# Substitutions in a minibinder against an Okeania pentapeptide repeat protein

Our target is a pentapeptide repeat-containing protein from unclassified Okeania, or possibly one domain of it.

Target sequence: MADKSIKSGTSKASNFVTGSVGGNVTASINKLPDSSEPNKPGIKEALTQLQKAIEADSNLTQKYKEKALKQLQSLAEAGKNPQGNQEIAEKAIIFLKGLFTGIPKTAKLIEQWEKLLPAIASFFGFEN

Starting binder sequence: MSAEEIIEAYEEYKNNPDKFLDFLEELMDSGISSRVLSLILKMFQDEDEKYKEELIEFLKEEQ

Co-folded model of the target and the binder:
């Protein structure tokens, strides 16, 4: 049994992020392919922007940020085989949609989510 | 886990969303389908009885 929340207990108040969760997400995203199309954000760029938006958000509690980042990591790991991991990716997207529903539509996280979700869905082959 | 157990957990935790989301993550790790996940989240957010009924019907087919 290992609780890593103590390592993450220090942070700026408005940008509170757990170091182990954020680092794991960044590592998982960095394994994904770069965009081959200059006018279309690739999955790597989309998930990187979403990670930054989650970490910077002031509407989510620390616990909710950790939950969002864990699902983002799952989404990034699923991206290694997007056709084979569609259900994993779909569950992560559904969870994130649910988590973000209570956030004001004016929040930057919601603007980024709505901007980035189509690219993420397209990468996994969803018709959204 | 049965629909009744899921609904009872929802009723217990609906006023404590941190614990509800912990429970939901554990359900996801246990392999619930994306349909079940969607229904549970809609119950939590919309509080509409139709989602409880849909969950009950869907999970009856898994017994």
């Amino acid at each position: 049994m290992a609780d890593k929340s103590i390592k993450s207990g220090t942070s700026k108040a408005s940008n509170f992020v757990t170091g182990s969760v954020g680092g794991n997400v960044t590592a998982s995203i960095n394994k994904l392919p770069d965009s081959s199309e200059p006018n279309k954000p690739g999955i790597k760029e989309a998930l990187t922007q979403l990670q930054k938006a989650i970490e910077a958000d002031s509407n989510l509690t620390q616990k909710y940020k950790e939950k969002a980042l864990k699902q983002l990591q799952s989404l990034a790991e699923a991206g290694k085989n997007p056709q084979g991991n569609q259900e994993i990716a779909e569950k992560a997207i559904i969870f994130l949609k649910g988590l973000f529903t209570g956030i004001p539509k004016t929040a930057k996280l919601i603007e980024q989510w709505e901007k980035l979700l189509p690219a993420i869905a397209s990468f996994f082959g969803f018709e959204n | 886990m049965s629909a009744e157990e899921i609904i009872e957990a929802y009723e217990e935790y609906k006023n404590n969303p941190d614990k509800f989301l912990d429970f939901l993550e554990e359900l996801m790790d246990s392999g619930i389908s994306s349909r079940v996940l969607s229904l549970i989240l809609k119950m939590f957010q919309d509080e509409d009885e139709k989602y409880k009924e849909e969950l009950i019907e869907f999970l009856k087919e898994e017994q």

All structures and outcomes here are computed, so nothing said about binding rests on an experiment.

## Asp22 to Trp

We begin in the binder's helix 2, where changing Asp22 to Trp ranks better. The aspartate forms salt bridges with target Lys63 and Lys67, while the tryptophan finds no lasting partner. Elsewhere, binder Leu21 gains contact with target Gly98, binder Leu41 meets target Lys97, and binder Ser34 adds a hydrogen bond to target Glu87, so the benefit may be indirect. This variant becomes the template, the running best on which we build.

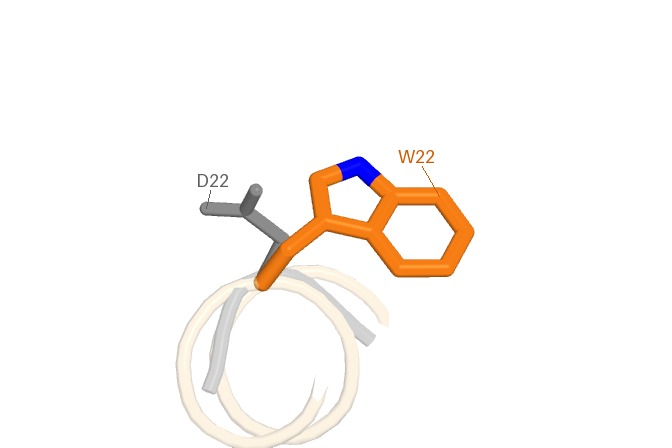
Asp22 to Trp, with the old binder laid onto the new pose, the old side chain gray and the new one orange; target residues, otherwise blue, are too distant to appear. Each close-up shows one of several predicted models, with close polar atoms joined by dashes; the text goes by what most predictions agree on, which may be fewer bonds.

## Leu21 to Ile and Ser34 to Ala

With this pair, the modelled interaction gets stronger. In helix 2, Ile21 keeps the leucine's contacts with target Tyr64, Gly98 and Leu99 and adds target Phe95. In helix 3, Ala34 gives up the serine's side-chain hydrogen bonds, but retains the backbone bond to target Glu87 and nestles against target Glu87, Glu90 and Lys91. Closer packing at either site could be responsible, and we carry both forward.

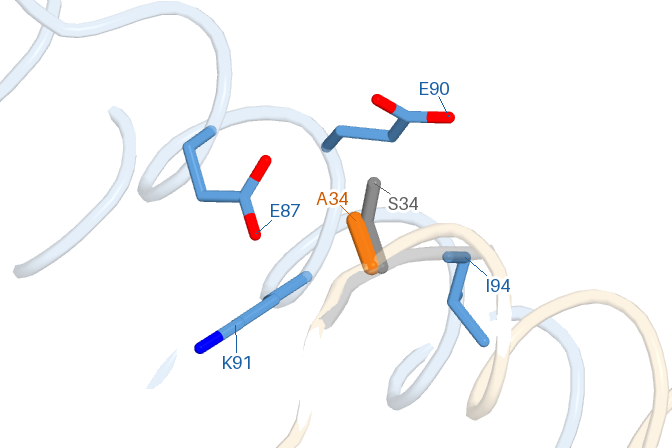
Ser34 to Ala, beside target Glu87, Glu90, Lys91 and Ile94.

## Glu25 to Gly and Ile32 to His

This variant ranks about the same, so the template stays. Glycine removes helix 2's salt bridge to target Lys67 and only grazes target Phe95, which suggests that the bridge is dispensable. In the loop, His32 keeps the hydrogen bond to target Lys91, as we might expect of a bond made by the backbone.

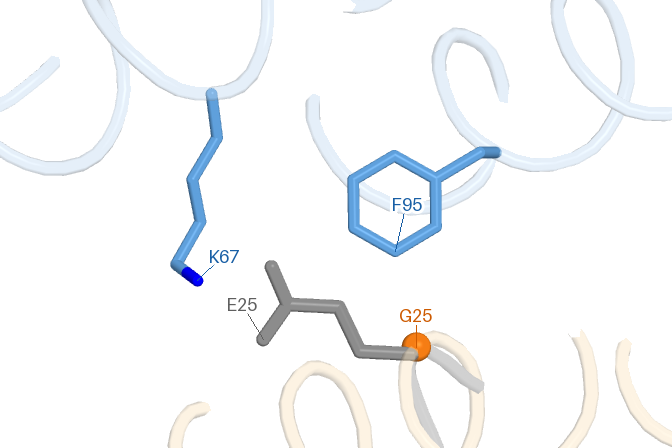
Glu25 to Gly, with target Lys67 and Phe95.

## Ala34 to Trp and Phe44 to His

These helix 3 substitutions are far inferior by the score, and we drop them. In the template, Ala34 fits against target Glu87, Glu90 and Lys91, while Phe44 rests on target Thr101. The variant cannot be placed reliably on the target. Tryptophan may be too bulky for the alanine's space, although the histidine could contribute.

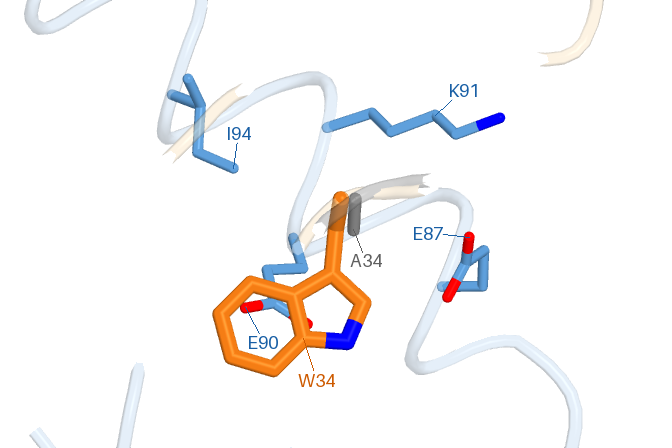
Ala34 to Trp, laid onto the earlier design's pose among target Glu87, Glu90, Lys91 and Ile94.

## Pro17 to His and Ser38 to Asp

Together, these substitutions are expected to enhance affinity. Pro17 in helix 2 has no stable target contact, whereas histidine, which can donate a hydrogen bond, reaches the backbone of target Gly98 and leans on target Leu99. In helix 3, Asp38 packs against target Ile94, which the serine only brushes. Either gain may matter, and both substitutions enter the template.

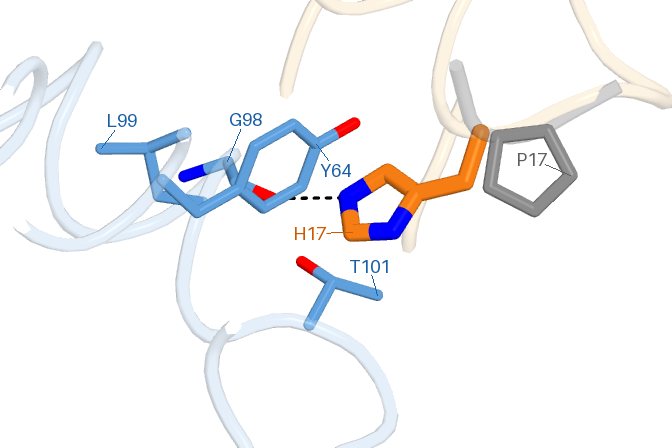
Pro17 to His, with target Tyr64, Gly98, Leu99 and Thr101.

## Leu24 to Met, Glu26 to Lys, Ser30 to Asn and Leu59 to Tyr

The combination ranks better and becomes the template. Only position 24 in helix 2 engages the target: leucine touches target Phe95, and the flexible methionine also reaches target Ile94. Binder His17 meanwhile shifts its packing from target Leu99 to Thr101. Wider hydrophobic coverage is a plausible explanation, but we cannot exclude positions 26 and 30 in the same helix, or 59 in helix 4.

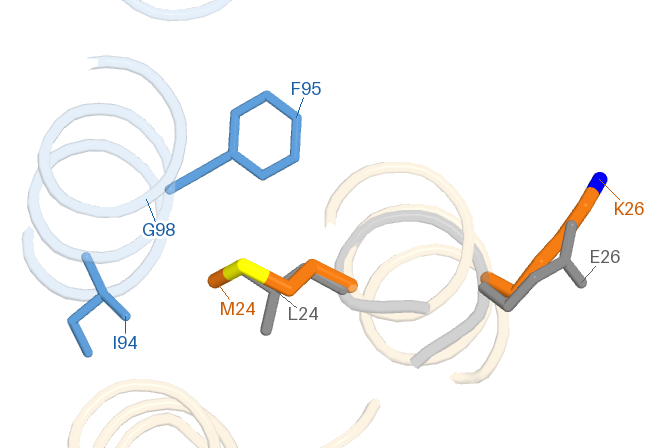
Leu24 to Met and Glu26 to Lys, with target Ile94, Phe95 and Gly98.

## Ile21 to Glu, Met24 to Ile, Leu41 to Gly and Gln45 to Tyr

Here the modelled interaction gets much weaker, with no dependable pose, and we keep the template. There, Ile21 and Met24 cover target Phe95, Leu41 in helix 3 lies against target Ile94 and Lys97, and Gln45 hydrogen-bonds to target Thr101. Putting a charge in a hydrophobic patch and deleting a packing side chain are both likely costs, though we cannot separate them.

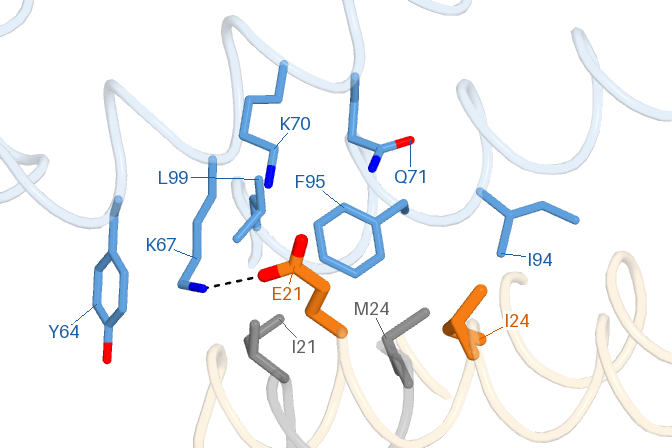
Ile21 to Glu and Met24 to Ile, with target residues including Tyr64, Lys67, Ile94, Phe95 and Leu99.

## Asp48 to Leu and Glu57 to Arg

This pair ranks far worse and is discarded. Neither Asp48, in a loop, nor Glu57, in helix 4, holds on to the target. Afterwards, Leu48 merely skims target Thr101 and Arg57 remains unengaged. The contacts do not explain so large a loss.

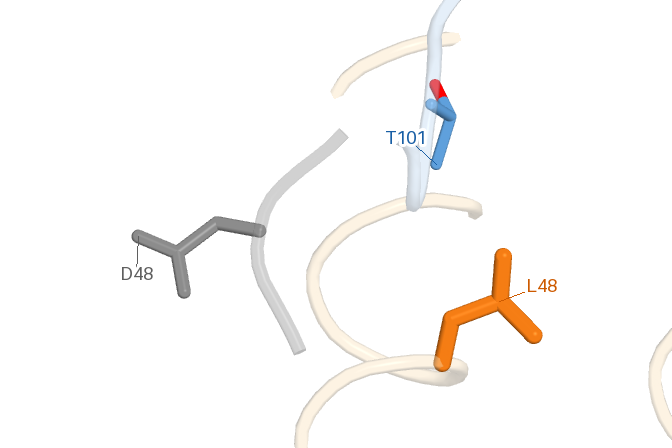
Asp48 to Leu near target Thr101, with the old binder laid onto the new pose.

## Phe44 to Arg

Changing Phe44 to Arg leaves predicted affinity about level. This helix 3 position loses most of its contact with target Thr101, while binder His17 and Gln45 lose their hydrogen bonds to target Gly98 and Thr101, respectively. That end of the interface appears forgiving. The template retains phenylalanine.

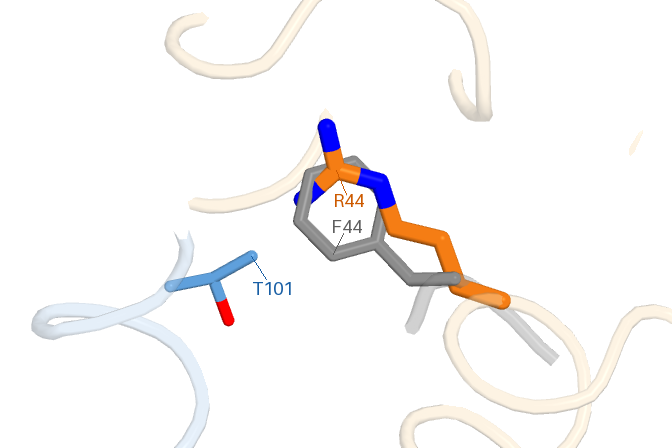
Phe44 to Arg, next to target Thr101.

## Ala3 to Ser and Lys52 to Tyr

By the score, this variant is roughly equal to the template, which we keep. Position 3 in helix 1 and position 52 in helix 4 make no persistent target contact before or after.

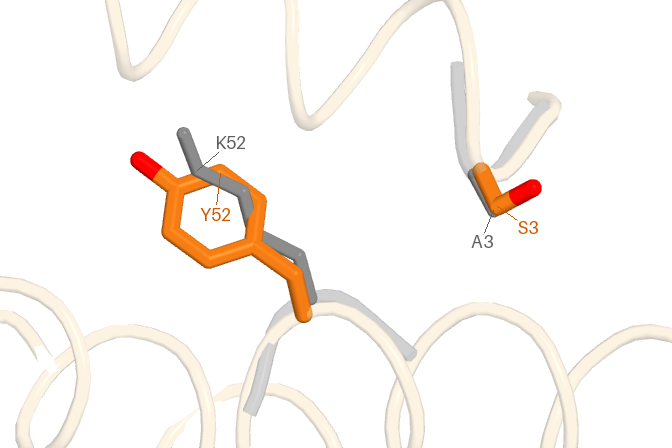
Ala3 to Ser and Lys52 to Tyr, with no target residue near enough to draw.

## Leu39 to Ile and Asp48 to Leu

These substitutions are expected to reduce affinity sharply, and neither is kept. Position 39 in helix 3 stays out of contact, while Leu48 gains packing against target Thr101, so the contacts again offer no explanation. Notice that two very unfavorable pairs share Asp48 to Leu. The aspartate may support the binder's loop shape, although neither pair isolates it.

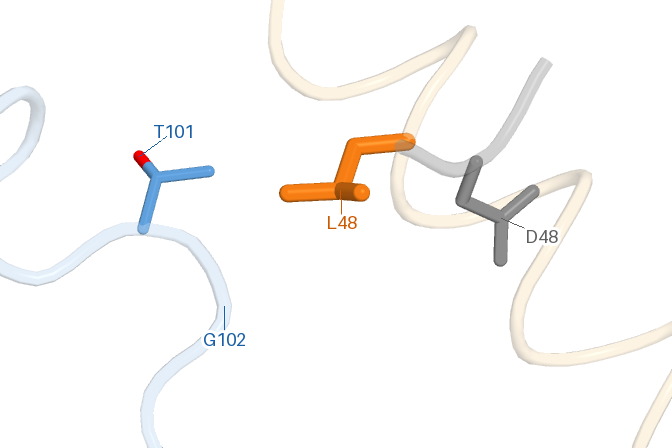
Asp48 to Leu near target Thr101 and Gly102, with the old binder laid onto the new pose.

## Asp18 to Ser, Met28 to Arg, Ala34 to Ser and Leu37 to Ala

This variant ranks far worse and yields no trustworthy complex, so the template stands. In its helix 2, Asp18 hydrogen-bonds to target Tyr64 and Met28 covers target Lys91 and Phe95. In helix 3, Leu37 contacts target Lys91 and Ile94. The starting design accommodates Ser34, so suspicion falls more on the shortened side chain at 37, or on Arg28 bringing positive charge toward target Lys91.

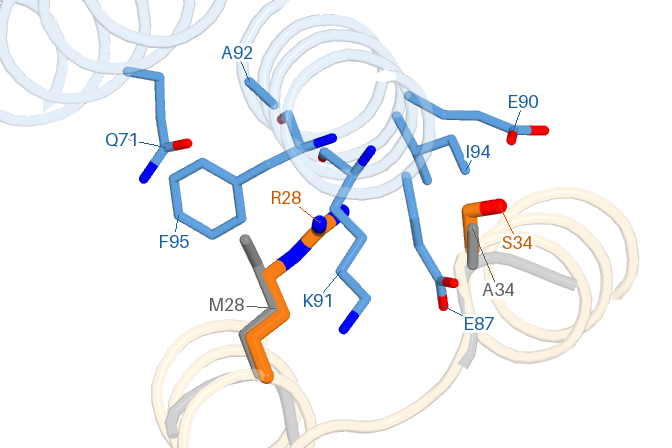
Met28 to Arg and Ala34 to Ser, laid onto the earlier design's pose, with target residues including Glu87, Glu90, Lys91 and Phe95.

## Ala3 to Ser and Phe58 to Val

The pair is superior by the score, and both join the template. Neither position, in helices 1 and 4, has a steady target partner before or after, so contacts cannot account for the gain. Ser3 also appears in a neutral pair, which hints at Val58 without establishing it.

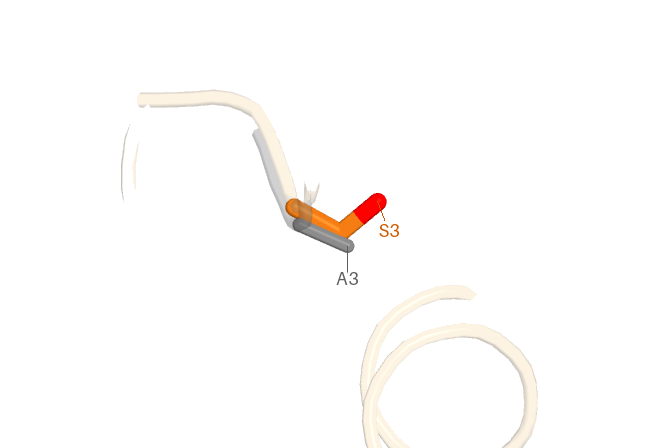
Ala3 to Ser, with no target residue within drawing distance.

## His17 to Val and Ala34 to Asp

The modelled interaction becomes far weaker, no reliable pose emerges, and we keep neither substitution. Valine cannot reproduce the histidine's side-chain hydrogen bond to target Gly98. Aspartate would put negative charge where the alanine touches target Glu87 and Glu90. Either could plausibly upset the interface.

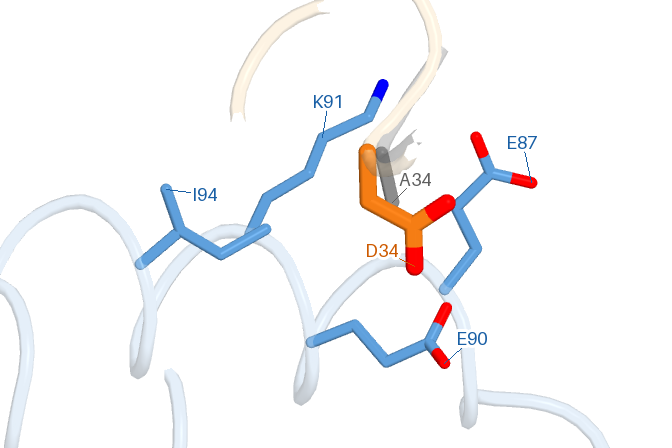
Ala34 to Asp, laid onto the earlier design's pose beside target Glu87, Glu90, Lys91 and Ile94.

## Glu25 to Leu, Ala34 to Val, Leu37 to Glu and Leu41 to Val

This set is expected to reduce affinity greatly, and we leave it behind. Its placement on the target is uncertain, so we reason from the template. Leu25 cannot form the salt bridge to target Lys67, Val34 adds bulk near target Glu87, and the two leucines on target Ile94 become charged or shorter. Disrupted helix 3 packing is one likely cause.

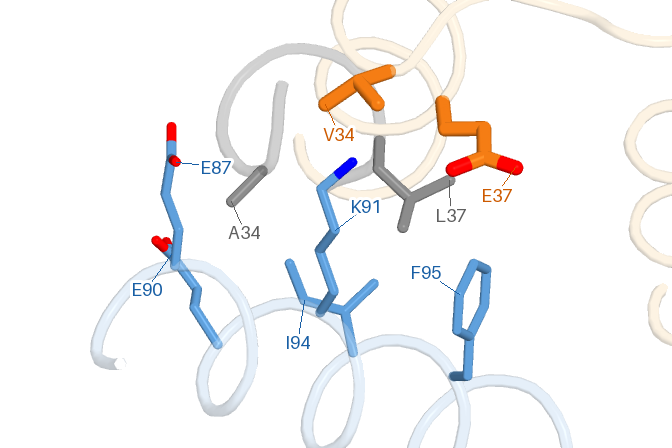
Leu37 to Glu and Ala34 to Val, with target Glu87, Glu90, Lys91, Ile94 and Phe95.

## Leu41 to Arg

On its own, Leu41 to Arg ranks worse. Arginine preserves the helix 3 packing against target Ile94 and Lys97, but brings its positive charge close to that lysine, so repulsion is a reasonable inference. Binder Ile21 also loses contact with target Gly98, and binder Gln45 loses its bond to target Thr101. Leucine stays.

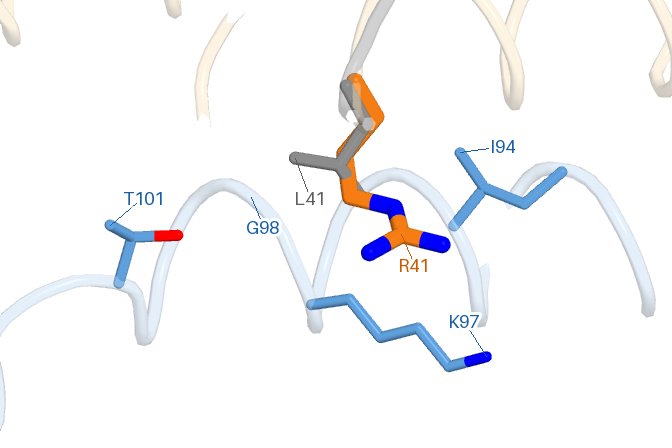
Leu41 to Arg, with target Ile94, Lys97, Gly98 and Thr101.

## Ile21 to Gln and Ser33 to Arg

This variant is inferior by the score and is not adopted. Gln21 hydrogen-bonds to the backbone of target Phe95 and Leu99, and Arg33 turns a glancing loop contact into a salt bridge with target Glu87. However, position 21 no longer packs against target Tyr64 and Lys67. The new polar bonds may not repay the lost packing and the cost of shedding water.

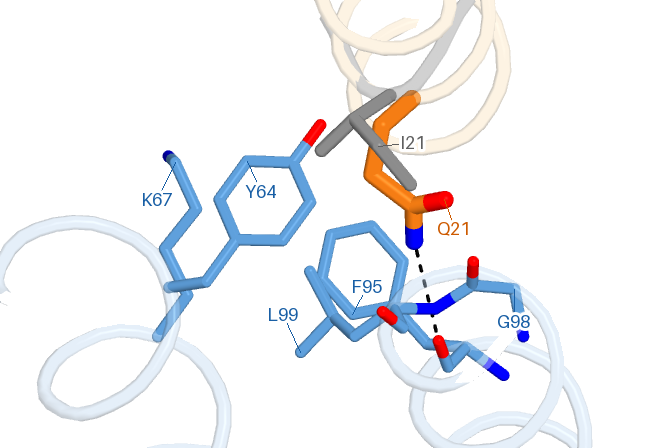
Ile21 to Gln, among target Tyr64, Lys67, Phe95, Gly98 and Leu99.

## Asp18 to Val and Leu41 to Ser

With these two, the modelled interaction weakens greatly, and the template is unchanged. Val18 loses the aspartate's hydrogen bonds to target Tyr64 and scarcely reaches it. The small Ser41 loses target Lys97 and only brushes target Ile94. Both helices seem to loosen their hold, and we cannot say which matters more.

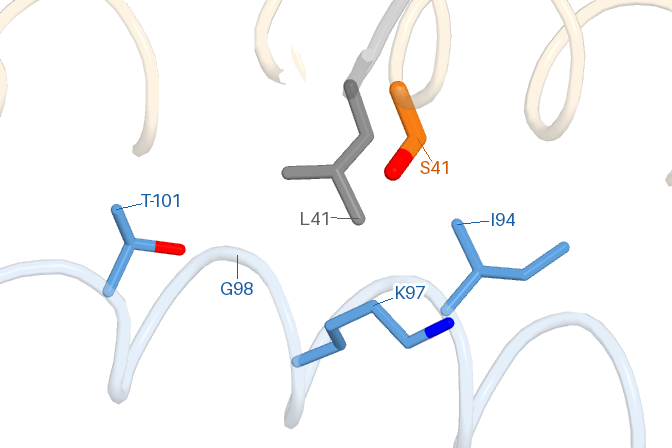
Leu41 to Ser, with target Ile94, Lys97, Gly98 and Thr101.

## Ile32 to Lys, Asp38 to Ser, Leu39 to Ala and Gln45 to Leu

This combination ranks far worse and is set aside. Lys32 preserves the loop's backbone bond to target Lys91, and position 39 remains out of contact. But Ser38 largely loses target Ile94, Leu45 cannot hydrogen-bond to target Thr101, and binder His17 and Asp18 stop packing against target Tyr64. Several modest losses may be adding up.

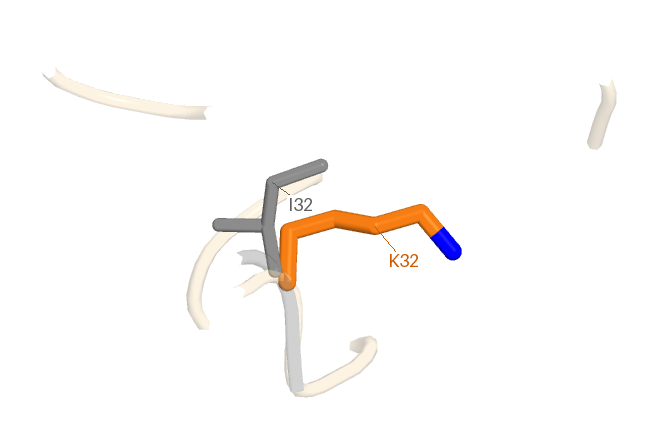
Ile32 to Lys, with no target residue close enough to be shown.

## The resulting design

The best design is the template reached with Ala3 to Ser and Phe58 to Val. It also carries His17, Ile21, Trp22, Met24, Lys26, Asn30, Ala34, Asp38 and Tyr59. It ranks far better than the start, and its interface is predicted with confidence.

Final binder sequence: MSSEEIIEAYEEYKNNHDKFIWFMEKLMDNGISARVLDLILKMFQDEDEKYKEELIEVYKEEQ

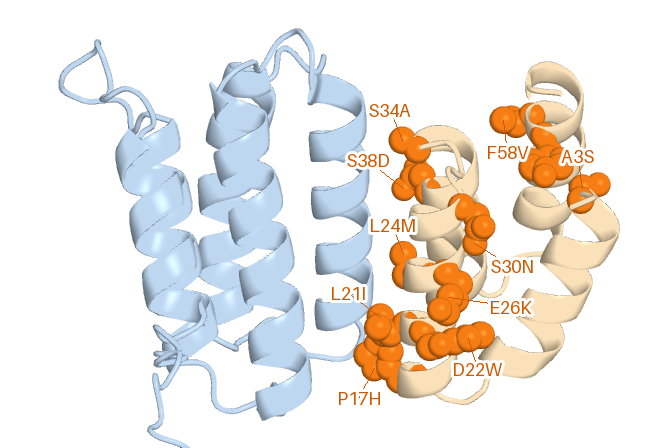
The whole final complex, with the target pale blue, the binder pale orange and side chains that differ from the start as orange spheres.

So what does this target want? The predictions favor hydrophobic coverage around target Ile94 and Phe95, supplied by binder Ile21, Met24 and Met28 in helix 2 and Leu37 and Leu41 in helix 3. They also favor a small, uncharged residue at binder position 34, beside target Glu87 and Glu90.

Around that core, the preferred design hydrogen-bonds through His17 to target Gly98, through Asp18 to target Tyr64, and through the backbone at 32 and 34 to target Lys91 and Glu87. Binder Asp38 adds packing against target Ile94. The salt bridge from binder Glu25, and the contacts of binder Phe44 and Gln45 with target Thr101, look more negotiable, and even the His17 bond is lost in one neutral variant.

The predictions argue against positive charge at binder position 41. With less certainty, because the substitutions come in groups, they also disfavor polar or shortened core side chains, bulk or negative charge at 34, and leucine in place of the loop's Asp48.